The target is the DUF7793 domain-containing protein from Aureispira, and the binder is a minibinder of 83 residues.

Target sequence: MNIDYHTKEFTYTLRPNDIIEIKTHKNFDGNFKLEEVEENLRILDTLINCKPRCLILYFPDKYVNKNILKKYSSPPEHVVARAFLTQSFASKLIGNLYLTLINRFVKDEVPSKIFSKENEAVQWLETELSKKKKTL

Starting binder, the first baseline: MSMLEEFLEGLEKLAKKNPSKAKIIKKLAELGKKAGNDPEKFDRFFESLIDEDDLLEILADFVVEFPKTKVAKRFIKKYMGDN

A model of the two together, with the target as the first chain:
Amino acid sequence: MNIDYHTKEFTYTLRPNDIIEIKTHKNFDGNFKLEEVEENLRILDTLINCKPRCLILYFPDKYVNKNILKKYSSPPEHVVARAFLTQSFASKLIGNLYLTLINRFVKDEVPSKIFSKENEAVQWLETELSKKKKTL
Amino acid sequence: MSMLEEFLEGLEKLAKKNPSKAKIIKKLAELGKKAGNDPEKFDRFFESLIDEDDLLEILADFVVEFPKTKVAKRFIKKYMGDN
């Protein structure tokens, strides 16, 4: 059974396999707000519920302000790995720029990887989750 | 058409489509002129923009709109590697 939560900017879906799916709403105007960051992170922490989880993030087709991206750059506690799903050339470009910025300014302490296909992202996340559970 | 001429022409088209961004696009164009037609200077130009959020956004828009230009191909090669 999937569990859905909503903020003004995101829909979060907890899947049975400990993957949290993060998507913007269909009617989202593409302008993320700095004042929404705290609530978005709080809702995500609620879904994590202190258990090992992986994230699958659907990347936008529009450049996002770097100050907002910085607020989301550190993985929440208990997150094992993050997959960034890019389904267009624009989102792939923006996703690669984001990873470049993270690698230069913030050392990412969990595996983070870009995928164009959801099934490949899920398989990789399940592998990373399995690795982490063996070391706990 | 030269690498720089393609870049400046594409930026001009982008500014016409986005009048509210014309000033920042002009700033990017002036900075890009310093690279001339030298691909290695364009690499350093790209690196100088990493901390310049508004300029990097315009460059990303240029790459999305004009992906077959020499500047865009160079940018793609540098930053869209094996991810």

Every structure and every verdict on binding below is computed, not measured at the bench.

The first design carries one substitution in helix 4 of the binder, E57K. What E57K does to binding is, by prediction, weaken it severely. In the baseline, the binder's E57 lies against Y63, a loop residue of the target. With lysine there, the modelling no longer settles on a believable complex, so there are no new contacts to compare. The swap turns a negative side chain into a positive one, and that reversal is a plausible reason for the loss. The baseline stays as it is.

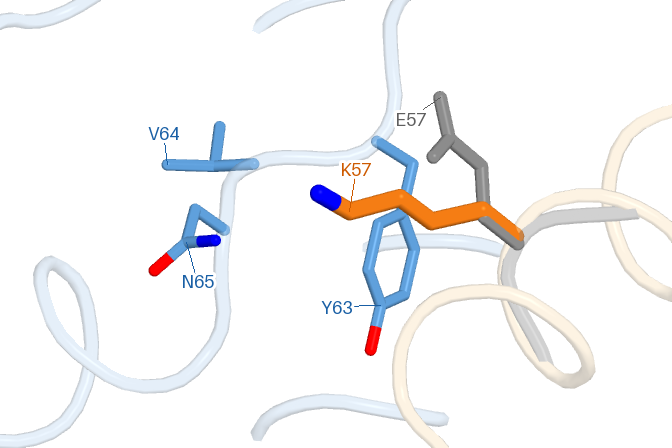
Close-up of E57K laid onto the earlier design's pose, with the old side chain in gray, the new one in orange and target residues Y63, V64 and N65 in blue. Here and below, any dashes link polar atoms that lie close in one sampled model; the discussion ignores those that don't recur across predictions.

The next design moves to helix 5 of the binder, with the substitution Y79N. Mutant Y79N; the target binding is predicted to be greatly diminished. The binder's Y79 sits over L97 and T100, two residues on a helix of the target. Its aromatic ring covers the greasy leucine and the small threonine together. Asparagine is smaller and more polar, so it probably offers too little surface here, and the predicted complex loses its definition. The baseline is unchanged.

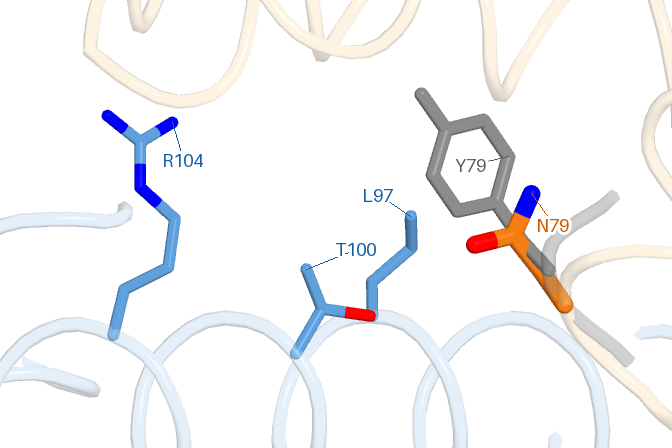
Close-up of Y79N beside target residues L97, T100 and R104.

Position 57 comes up again, now with a neutral side chain: E57M. E57M binding outlook: likely negative, and by a wide margin. The starting contact is the same one, the binder's E57 against the target's Y63. Methionine is about as long as glutamate but has no charge, and again no trustworthy arrangement of the two chains emerges. Length alone therefore does not seem to be enough at this position; the negative charge probably matters too. The baseline stands.

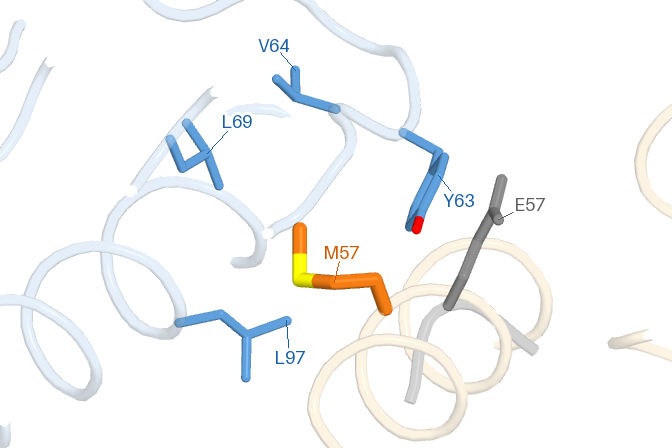
Close-up of E57M beside target residues Y63, V64, L69 and L97.

In helix 3 of the binder, the substitution is E47R. What E47R does to binding is, by prediction, weaken it heavily. In the baseline, the binder's E47 forms a salt bridge with R104 on a target helix, a pairing of opposite charges. Arginine puts a positive charge where the negative one was, facing a target residue that is itself positive. Repulsion is the likely reason that the model loses the complex. The baseline is kept.

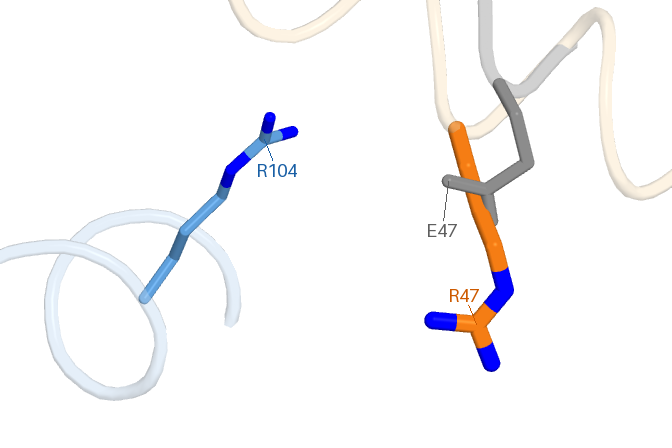
Close-up of E47R beside target residue R104.

The following design makes the substitution D53Y, in helix 4 of the binder. Mutant D53Y; the target binding is predicted to be strongly diminished. The binder's D53 is a busy residue. Its side chain hydrogen-bonds to Y63 and N65 of the target and to the backbone of the target's K66, and it also lies close against Y63 and K66. Tyrosine is much larger and carries no negative charge, so it probably cannot stand in for this compact, acidic group. No dependable pose remains, and the baseline is not replaced.

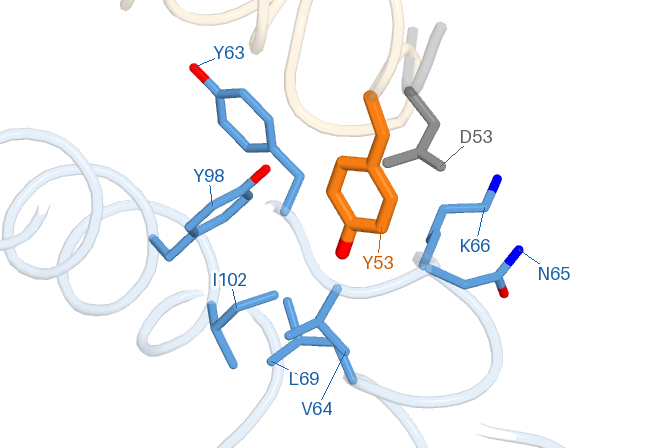
Close-up of D53Y beside target residues Y63, V64, N65, K66, L69, Y98 and I102.

Next is a loop residue of the binder, with the substitution I50W. I50W binding outlook: likely positive. In the baseline, the binder's I50 makes only faint contact with K66, L101, R104 and F105 of the target. Tryptophan rests firmly on L97, T100 and L101, and the backbone at position 50 now hydrogen-bonds to K66. A large aromatic side chain has more surface to lay over this mostly greasy patch, which is a reasonable explanation for the predicted gain. I50W is carried forward, and the new baseline contains W50.

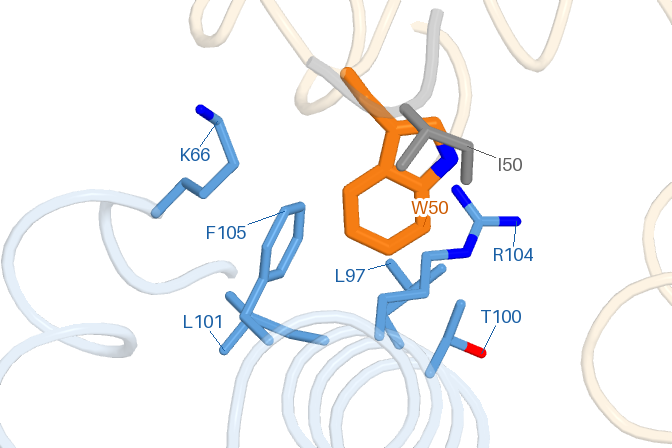
Close-up of I50W beside target residues K66, L97, T100, L101, R104 and F105.

On that baseline, the substitution L56M is made in helix 4 of the binder. What L56M does to binding is, by prediction, strengthen it. Leucine and methionine both lie against the target's Y63, so the listed contact is the same before and after. Elsewhere, the binder's K78 comes close to the target's R104, a meeting of like charges that would be expected to hurt if anything. The contacts therefore do not explain the improvement. L56M is kept, and the baseline now has W50 and M56.

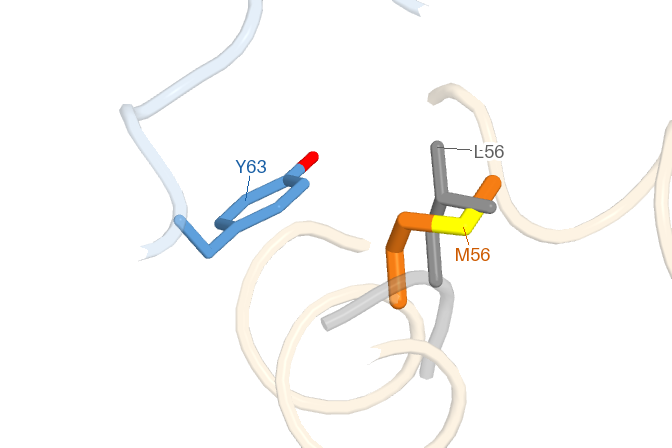
Close-up of L56M beside target residue Y63.

Position 57 of the binder is then given a branched, greasy side chain, E57I. Mutant E57I; the target binding is predicted to be sharply diminished. E57 still lies against the target's Y63 in this baseline, and with isoleucine the complex can no longer be placed with any confidence. Like methionine, isoleucine lacks the negative charge, which fits the idea that Y63's surroundings favor an acid here. The baseline is unchanged.

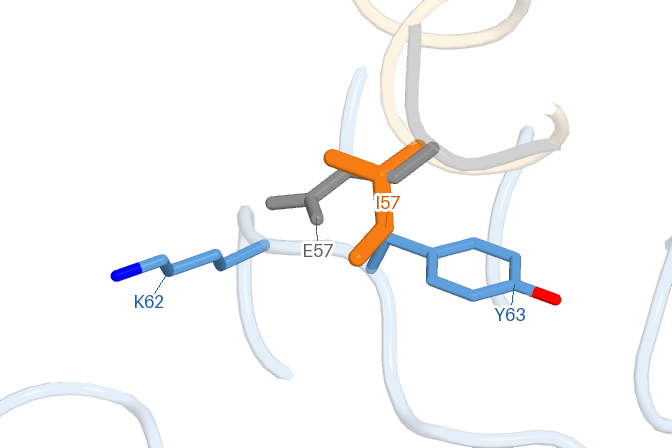
Close-up of E57I laid onto the earlier design's pose, beside target residues K62 and Y63.

The next design alters helix 3 of the binder with F45L. F45L binding outlook: likely neutral. Neither the phenylalanine nor the leucine makes a lasting contact with the target. Trading one greasy side chain for another, away from the interface, would be expected to matter little. With no clear predicted benefit, F45L is not carried forward.

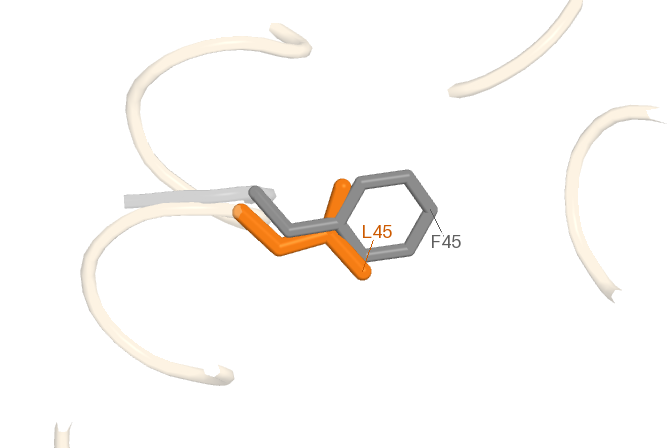
Close-up of F45L, with no target residue near enough to be drawn.

In helix 5 of the binder, the substitution is M80A. What M80A does to binding is, by prediction, weaken it badly. The binder's M80 reaches four residues on the target's helices: F89, K92, L93 and N96. Alanine keeps only a light touch on L93 and N96. The close approach of the binder's K78 to the target's R104 also disappears, but that relief does not rescue the design. The lost bulk at position 80 is the likely cause, and the baseline keeps M80.

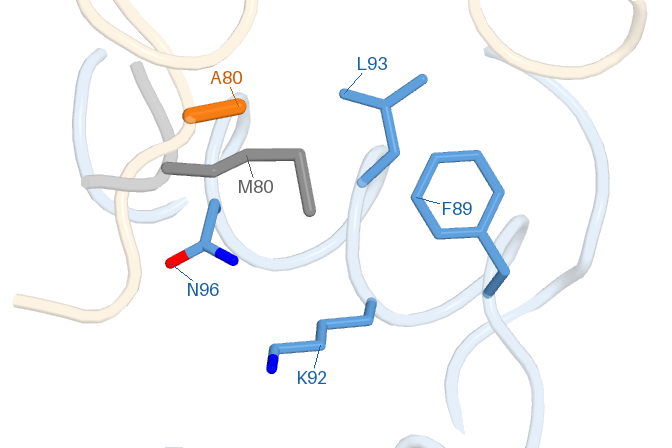
Close-up of M80A beside target residues F89, K92, L93 and N96.

Position 57 of the binder now receives the other acidic residue, E57D. Mutant E57D; the target binding is predicted to be markedly diminished. Aspartate keeps the negative charge of glutamate but is one carbon shorter. Even so, the contact with the target's Y63 gives way to a complex that the model cannot place reliably. Charge without length appears to be insufficient, just as length without charge was. The baseline retains E57.

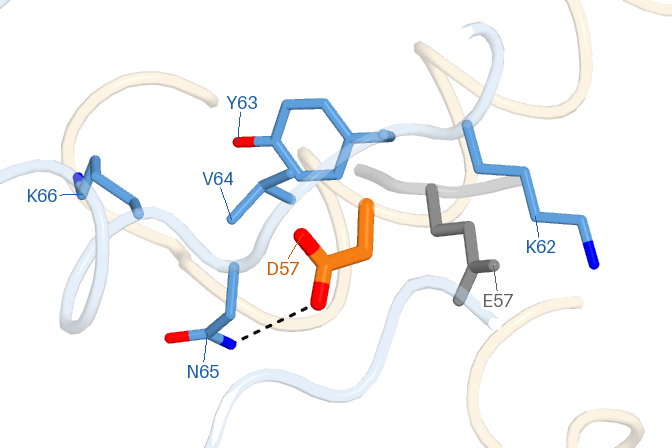
Close-up of E57D beside target residues K62, Y63, V64, N65 and K66.

Helix 5 of the binder is revisited with Y79K. Y79K binding outlook: likely negative, and strongly so. The tyrosine covers L97 and T100 of the target. Lysine is long but charged and has no ring, and no convincing pose survives the change. Together with Y79N, this suggests that neither a small polar side chain nor a long charged one replaces the aromatic surface. The baseline stays put.

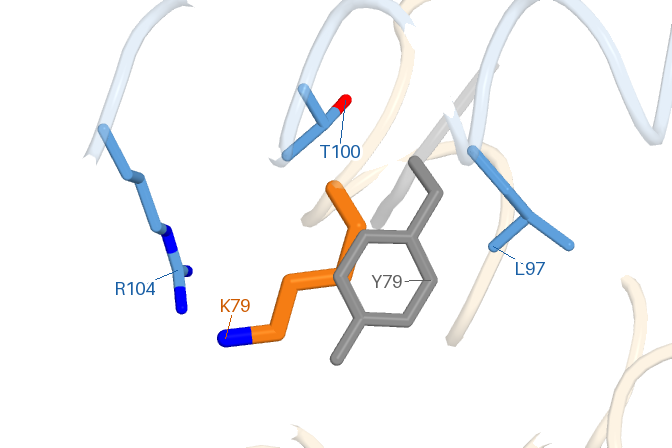
Close-up of Y79K beside target residues L97, T100 and R104.

The next substitution is in helix 3 of the binder, L49I. What L49I does to binding is, by prediction, strengthen it. Neither leucine nor isoleucine makes a steady contact with the target, so any effect must be indirect. The listed change is nearby: the salt bridge to the target's K66 passes from the binder's D51 to its D53. One salt bridge replaces another, which does not clearly account for the gain. L49I is carried forward, giving a baseline with I49, W50 and M56.

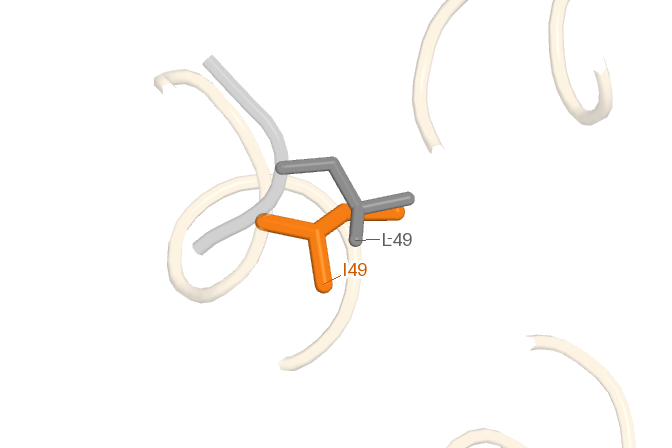
Close-up of L49I, with no target residue near enough to be drawn.

The loop position is tested again with W50L. Mutant W50L; the target binding is predicted to be profoundly diminished. In this baseline, the binder's W50 lies over K66, L97, T100 and L101 of the target, and its backbone hydrogen-bonds to K66. Leucine leaves only glancing contacts, and both that hydrogen bond and the salt bridge from the binder's D53 to K66 are gone. M56 gains a contact with L97, but it does not make up the difference. Leucine is greasy too, so the size and aromatic surface of tryptophan are probably what count. W50 remains in the baseline.

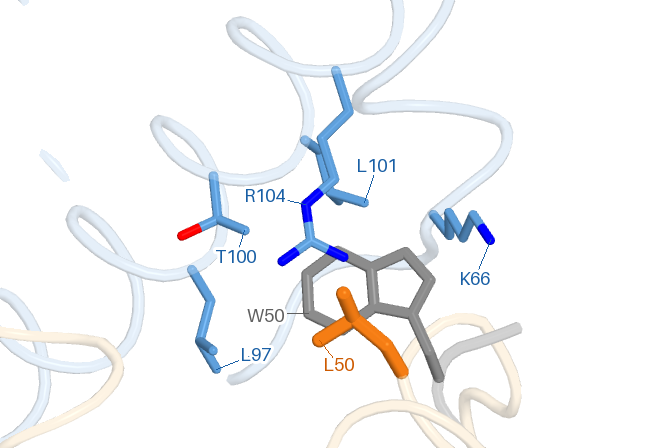
Close-up of W50L beside target residues K66, L97, T100, L101 and R104.

Another loop residue of the binder changes in P67Y. P67Y binding outlook: likely negative, by a large margin. The proline lies against F89, on a helix of the target. Tyrosine is aromatic and could in principle suit a phenylalanine, yet the model finds no secure complex. It is also much bulkier than proline, which may be the problem, though the contacts cannot confirm it. The baseline keeps P67.

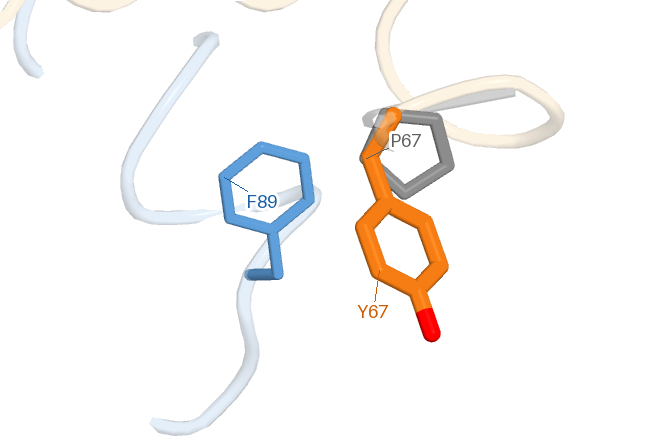
Close-up of P67Y laid onto the earlier design's pose, beside target residue F89.

Position 47, in helix 3 of the binder, is changed again, this time to an aromatic residue: E47F. What E47F does to binding is, by prediction, weaken it drastically. The salt bridge between the binder's E47 and the target's R104 vanishes, and phenylalanine only grazes that arginine. Losing the negative charge is the likely reason, in keeping with E47R. The baseline is not changed.

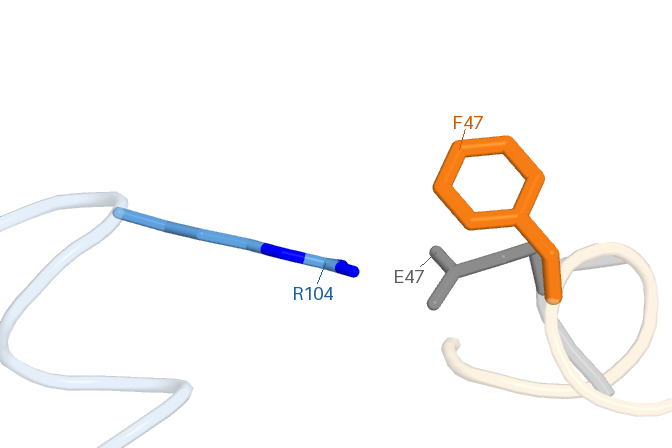
Close-up of E47F beside target residue R104.

The best design overall is therefore the baseline with L49I, I50W and L56M, and it is predicted to bind far better than the starting binder.

Final binder: MSMLEEFLEGLEKLAKKNPSKAKIIKKLAELGKKAGNDPEKFDRFFESIWDEDDLMEILADFVVEFPKTKVAKRFIKKYMGDN

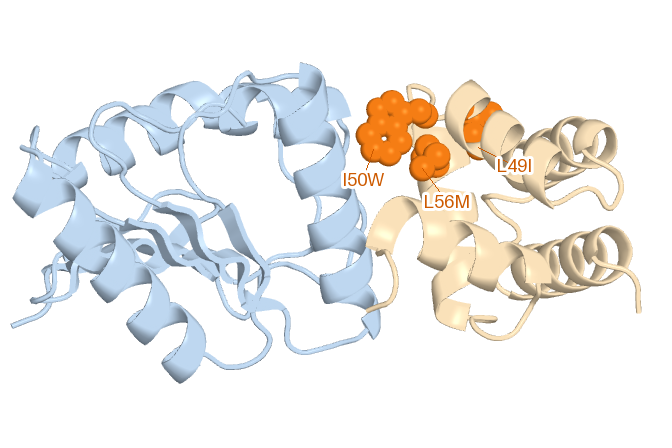
The whole final complex, with the target in pale blue, the binder in pale orange and the side chains that differ from the start, I49, W50 and M56, as orange spheres.

What this target wants from a binder, as far as the predictions go, is a greasy surface framed by well-placed acids. The target's helix residues L97, T100 and L101 favor broad aromatic cover, supplied by W50 and Y79 of the binder; leucine at 50, and asparagine or lysine at 79, are all predicted to be much worse. Around F89, K92, L93 and N96, the binder needs the reach of M80, which alanine lacks. Near F89, P67 is best left alone, at least in preference to tyrosine.

The acids each have their own task. E47 should stay negative to pair with the target's R104, and a positive side chain there is best avoided. D53 serves Y63, N65 and K66 with a compact acidic group that tyrosine does not replace. E57, against Y63, seems to need both its charge and its length, since lysine, methionine, isoleucine and aspartate are all predicted to fail there. M56 and I49 are also favored, but the contacts do not show why, so they are weaker guides for other designs than the residues whose roles can be seen.